Designing a minibinder against a DUF4124 domain-containing protein

The target, a DUF4124 domain-containing protein from a Gammaproteobacteria bacterium: MQTGYCHKLFAVFLLCAGGSPLADTYRWVDDNGQVHYTDQQRGAKSQVLKSYSNPGAARDRSQDRMEKTRKLLNAYQLERRQKREQRAAEQAAEEKRIRKCNRARDDIRRYNSYRRIYNLDQDGQRVYLSDQQRAELMQRAQDRVTRWCG

The starting 68-residue minibinder: SDVMVRVTLYFEDPDGTVRAVTVDVPFPDGDPETDPNLALALAVVDYFGDDDDDEEERADLIELFRNQ

Predicted starting complex, target first:
Amino acid sequence: MQTGYCHKLFAVFLLCAGGSPLADTYRWVDDNGQVHYTDQQRGAKSQVLKSYSNPGAARDRSQDRMEKTRKLLNAYQLERRQKREQRAAEQAAEEKRIRKCNRARDDIRRYNSYRRIYNLDQDGQRVYLSDQQRAELMQRAQDRVTRWCG
Amino acid sequence: SDVMVRVTLYFEDPDGTVRAVTVDVPFPDGDPETDPNLALALAVVDYFGDDDDDEEERADLIELFRNQ
């Protein structure tokens, strides 16, 4: 709460709440893994009067706000990337369904268009697709229509 | 034990016209001449089917036709 602004109408402190009262202590770890707490106001009580923001404490609060902002931006960017990946996967799956459906319908049409299907054995004799084999392959094509065109 | 074999399919239209296509198919146990009906059925499945997404269906058809 700052006395100097109490008669300002604007947003009660869109700016006065920017500083955290707890931010005047530094915590850092040295190269040996030891934890230190530094109070940079130790040598100058008068720093409260001239700069109620200790330069080290103000820098710490600014760094904390920047880190919080960076974390929020990173989370937002991650979410956007995940949504793009999900939409791409959904589109690929739909394209696959359309291809599979069209292929199954074409298979049925082509099977119905031929009178006989055969190959030749080593003696040059015709080996025909049997009625049972043809019916089974047709049924499987119809099952694919049900699965992919539904 | 699958080997790639080349099978020629002949398609006869109702008016007697014949067309041919050649299909390369993996064949179990290597020699299509020992089971020409299986070779024919596998070649037809490959020609009409979708190779990439129907591997389980192909295995089912091989088992079904081998038992014929």

The target site combines a strand region around Tyr118, hydrophobic residues such as Val127, Leu129 and Leu137, and helices bearing Lys100, Arg103 and Arg140. The binder meets it mainly with its first strand, two helices and an acidic loop. All structures and binding effects here come from computation, with nothing measured experimentally. Mutations are always in the binder, and the starting sequence is the first working design.

What do V7K, Y10H, F11H and F48L do together? Predicted affinity falls sharply, and no reliable complex emerges. Before mutation, binder strand residues Tyr10 and Phe11 cover target Tyr118 and Ile117, while binder loop residue Phe48 rests on target Tyr111 and Tyr114. Shrinking these aromatic surfaces may cost packing, though no single mutation can be blamed.

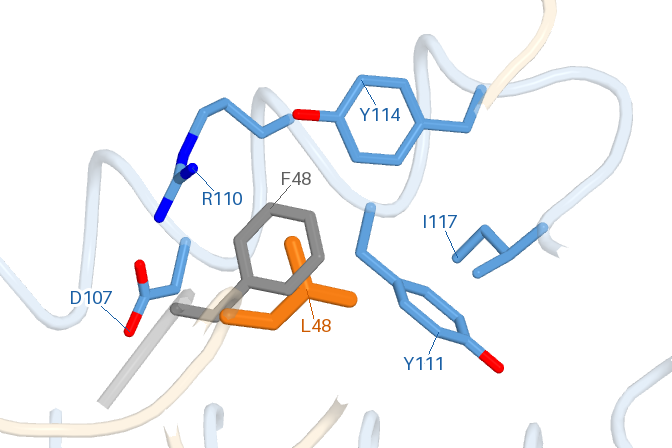
F48L near target Arg110, Tyr111 and Tyr114, with the old side chain gray, the new one orange and target residues blue. Here and below, any dashes link polar atoms that lie close in one sampled model; the text follows the consensus of the predictions, so the two can differ.

How do P14D, E33D, N37H and L61A fare? Predicted affinity holds level, and they are not kept. In the binder's first helix, His37 settles against target Val127, which asparagine only grazes. In its second helix, Ala61 still meets target Arg140, suggesting that leucine's bulk is dispensable here.

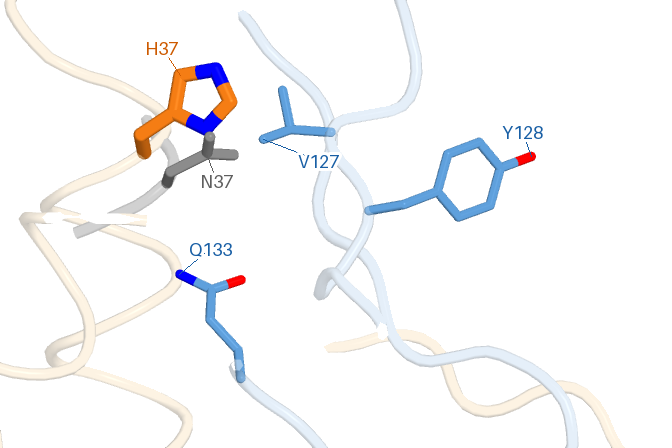
N37H beside target Val127, Tyr128 and Gln133.

What about Y10A, L40S, D53W and L61E? This design is expected to be a much weaker binder, with no dependable placement. Binder Leu40 normally nestles among target Tyr118, Val127 and Leu129, a patch that small, polar serine probably cannot fill. The binder also gives up the Asp53 charge that pairs with target Lys96 and Lys100.

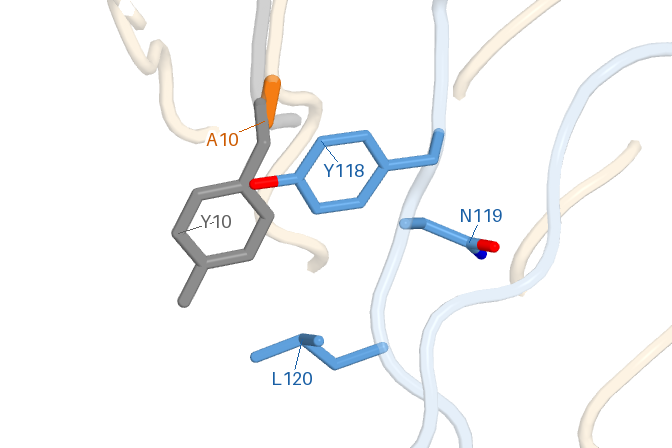
Y10A with target Tyr118, Asn119 and Leu120.

Which way do P14E, Y47Q, D53K and Q68R move the prediction? They are expected to reduce affinity. The binder's terminal Arg68 gains a salt bridge to target Glu136, but its Lys53 loses aspartate's bridges to target Lys96 and Lys100. Some helix packing also disappears, and these losses may outweigh the gain.

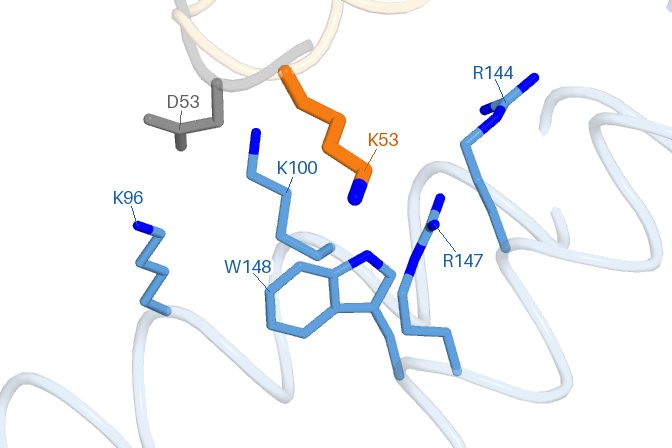
D53K with target Lys96, Lys100, Arg144 and Arg147.

Does A41Q matter? The calculation is essentially indifferent, so the working design stands. Like alanine, glutamine at this first-helix position only brushes target Gln133. New binder loop contacts with target Arg99 and Arg103 bring no evident benefit.

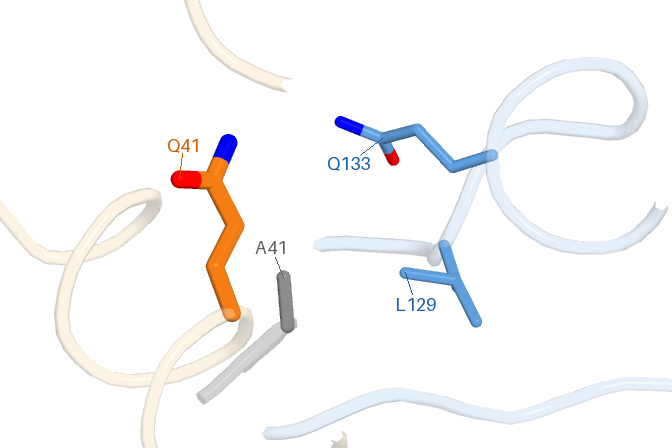
A41Q near target Leu129 and Gln133.

What follows from V7N, D13S, E33L and Y47D? The combination is computed to be unfavorable. Binder Asn7 gains a hydrogen bond to target Asn119. Binder Asp47, replacing a loosely engaged tyrosine, forms a salt bridge with target Arg110 but also approaches target Asp107. That repulsion, plus lost packing against target Tyr128 and Leu129, may outweigh the new bonds.

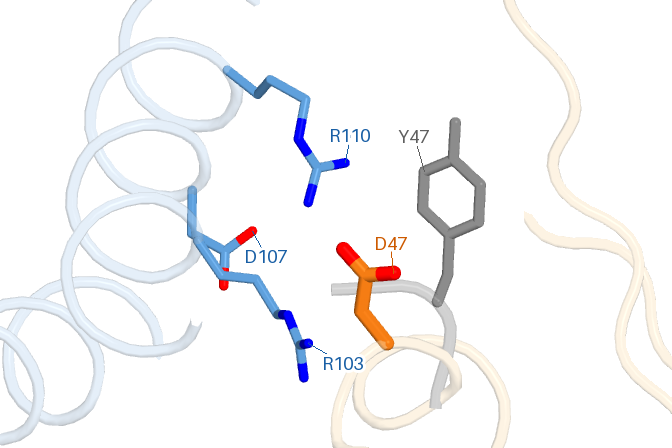
Y47D near target Arg103, Asp107 and Arg110, with the old binder laid onto the new pose.

How does E57D compare? Predicted affinity is about unchanged, and glutamate stays. Both acids at this second-helix position only skim target Arg140, so shortening the side chain while keeping its charge appears to cost little.

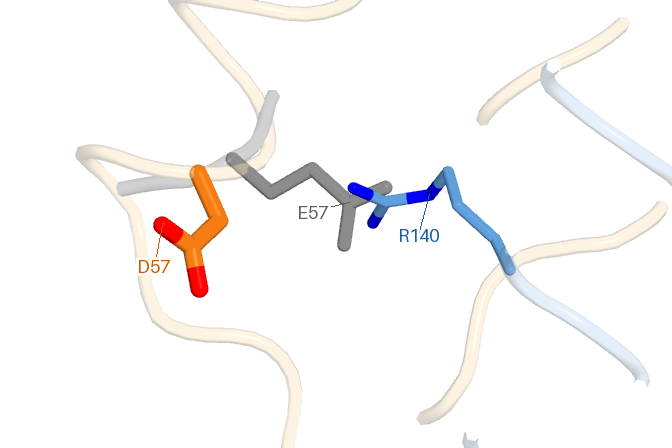
E57D near target Arg140, with the old binder laid onto the new pose.

What does Y10K do? It is expected to enhance affinity, and it joins the working design. Lysine keeps the backbone hydrogen bond and packing with target Tyr118, while shedding tyrosine's contacts with target Asn119 and Leu120. Elsewhere, binder Glu12 gains a salt bridge to target Arg126, and binder Asn37 hydrogen-bonds to the backbone of target Tyr128. The benefit may therefore be indirect, with flexible lysine letting other residues settle.

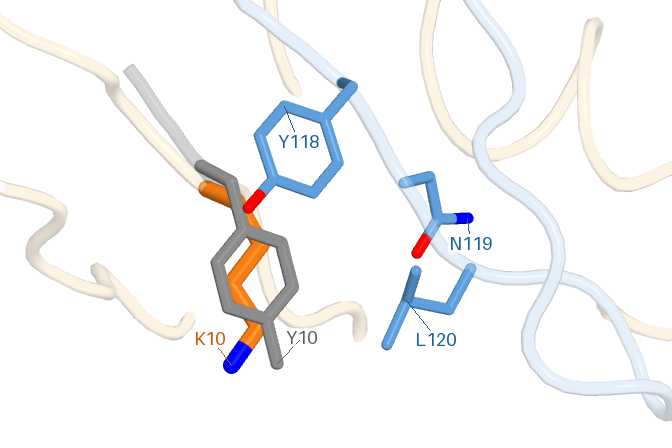
Y10K with target Tyr118, Asn119 and Leu120.

Where do E12L, L40E, D54N and L64F lead? They are strongly disfavored by the calculation, which finds no convincing complex. Leucine cannot reproduce the salt bridges from binder Glu12 to target Arg115 and Arg126, and L40E would push a charge into a largely hydrophobic patch. Either could contribute, as could removing the binder Asp54 charge that pairs with target Arg144.

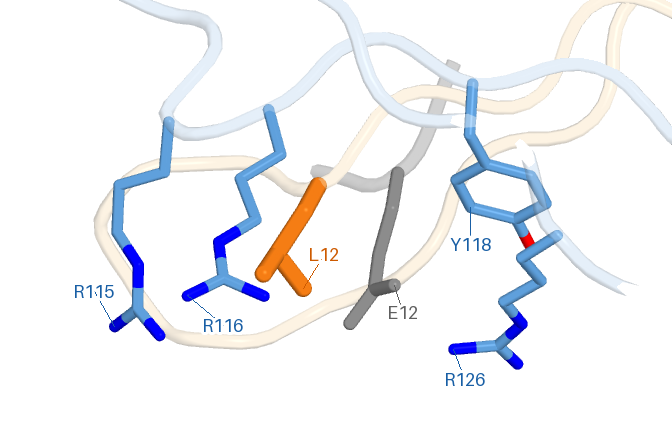
E12L with target Arg115, Arg116, Tyr118 and Arg126.

What comes of D13Y, P32G, P36I and D53K? Predicted affinity rises, and all four enter the working design. Binder Tyr13 lies against target Ser113 and Tyr114, where aspartate makes little contact, and binder Ile36 keeps proline's contacts with target Asp121 and Val127. Binder Lys53 loses aspartate's salt bridges and nears the like-charged target Arg103, but binder Asp52 now pairs with target Lys100. Added strand packing and a readjusted loop may explain the gain, so D53K need not be helpful itself.

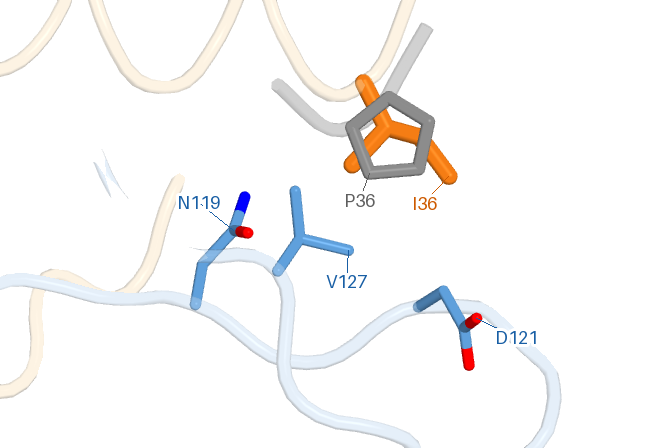
P36I beside target Asn119, Asp121 and Val127.

What is the effect of A39L? It is expected to reduce affinity greatly. Neither side chain at this first-helix position steadily touches the target, yet the binder shifts, losing contacts with target Asn119, Asp121 and Leu137. The larger leucine plausibly disturbs how the helix sits within the binder.

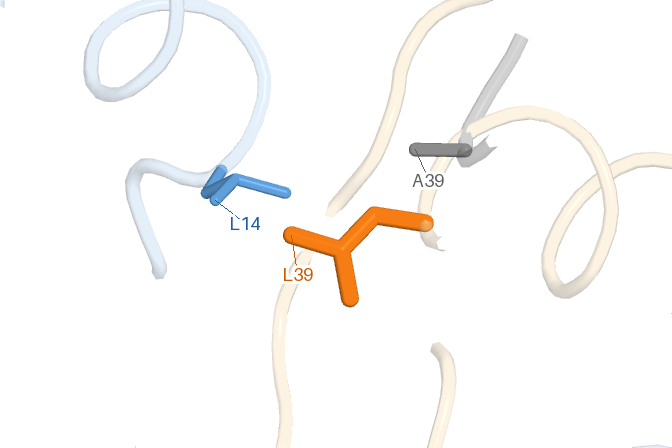
A39L and target Leu14, with the old binder laid onto the new pose.

And E57V? Predicted affinity falls steeply, leaving the binding arrangement uncertain. In the working design, binder Glu57 now forms a salt bridge with target Arg140, which valine cannot make. Since aspartate is tolerated earlier, the negative charge probably matters, although valine's poor fit to helices may also contribute.

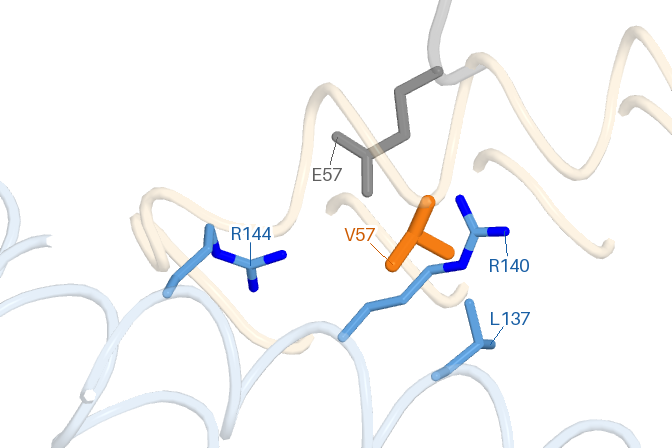
E57V near target Leu137, Arg140 and Arg144, with the variant laid onto the earlier pose.

How does a design with P14N, L40E, E57V and L61G perform? It is expected to be a far weaker binder and cannot be placed reliably. E57V alone could account for this. Charge at binder position 40 may add to the damage, as may glycine replacing the binder leucine that touches target Leu137 and Arg140.

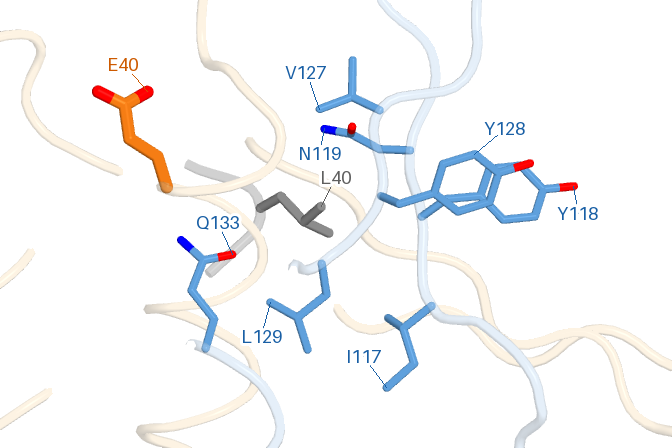
L40E among target Tyr118, Val127 and Leu129, with the variant laid onto the earlier pose.

What happens with E12G, N37D, E57A and L61V? The set is computed to be highly unfavorable, with no trustworthy complex. It removes the binder acids that pair with target Arg115, Arg126 and Arg140, a likely cause. Glycine may also loosen the binder strand where it hydrogen-bonds to the target backbone.

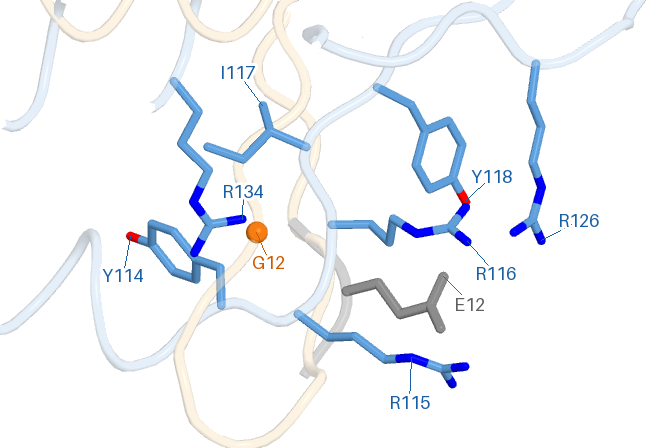
E12G near target Arg115, Arg116 and Arg126, with the variant laid onto the earlier pose.

How does the calculation treat L9Y, E12R, Y13F and F65L? It disfavors them heavily and settles on no clear arrangement. E12R would put a positive charge beside target Arg115 and Arg126, probably turning attraction into repulsion. F65L also removes a second-helix ring that rests on target Gln133, Glu136 and Leu137.

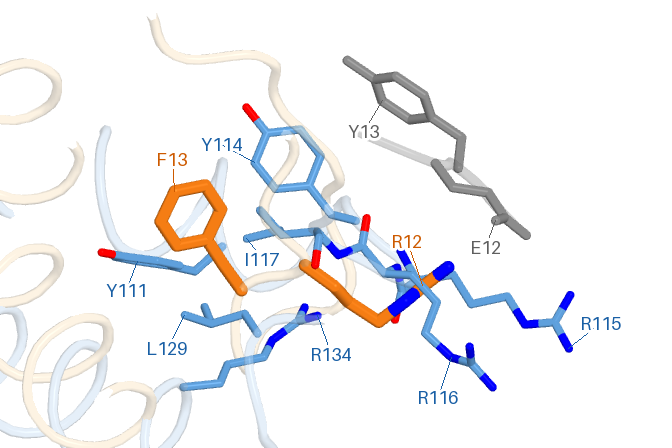
E12R and Y13F near target Tyr114, Arg115 and Arg116, with the variant laid onto the earlier pose.

Does Q68I change the picture? It is computed to be roughly neutral and is not carried forward. Either residue at the binder's end leans on target Gln132. Elsewhere, a new hydrogen bond to target Arg103 may offset reduced packing on target Arg116 and Leu137.

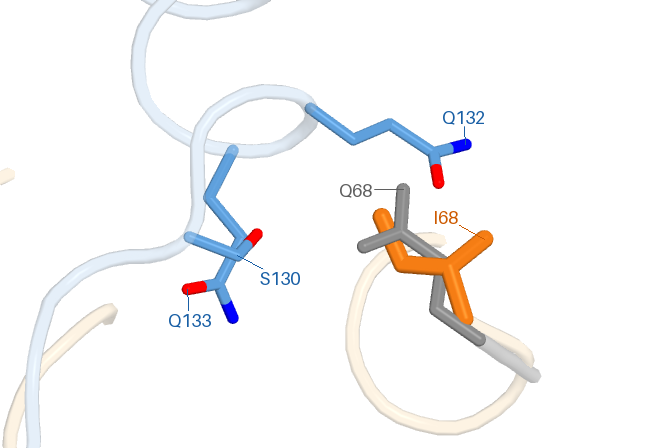
Q68I beside target Ser130, Gln132 and Gln133.

What results from L61A, I62V, L64E and F65W? Predicted affinity falls a long way, and no credible complex appears. Binder Glu64 would face the like-charged target Glu136 in place of leucine, while tryptophan may crowd the space binder Phe65 fills. L61A is tolerated in an earlier combination, making it a less likely sole cause.

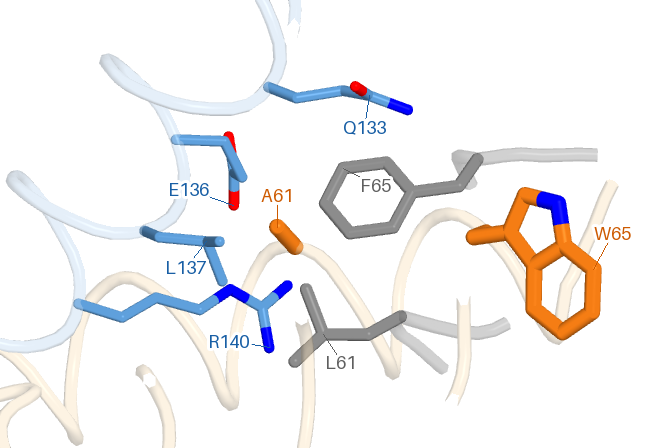
F65W and L61A near target Gln133, Glu136, Leu137 and Arg140, with the variant laid onto the earlier pose.

The best design overall carries Y10K, D13Y, P32G, P36I and D53K, and is expected to be a stronger binder than the start: SDVMVRVTLKFEYPDGTVRAVTVDVPFPDGDGETDINLALALAVVDYFGDDDKDEEERADLIELFRNQ

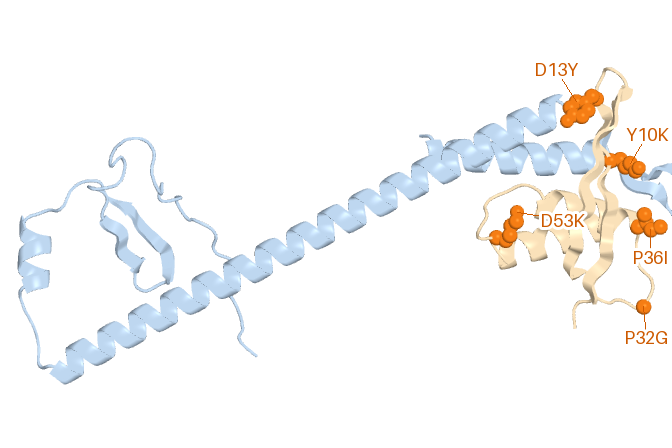
The whole final complex, with the target pale blue, the binder pale orange and side chains that differ from the start as orange spheres.

The predictions favor a binder strand that pairs with the backbone of target Arg115, Arg116 and Tyr118. On that binder strand, lysine is preferred to tyrosine at position 10, and the best design has aromatic residues at 11 and 13 around an acid at 12. Hydrophobic binder residues Ile36, Leu40, Val44, Phe48 and Phe65 cover the surface formed by target Tyr111, Tyr114, Val127, Leu129 and Leu137. Binder acids at 50 to 52 meet target Lys100 and Arg103, and another at 57 meets target Arg140.

The clearest things to avoid, each computed alone, are bulky leucine at binder position 39 and valine in place of the acid at 57. Combined mutations also suggest avoiding polar residues at binder position 40, loss of the acid at 12, and new acids beside target Asp107 or Glu136.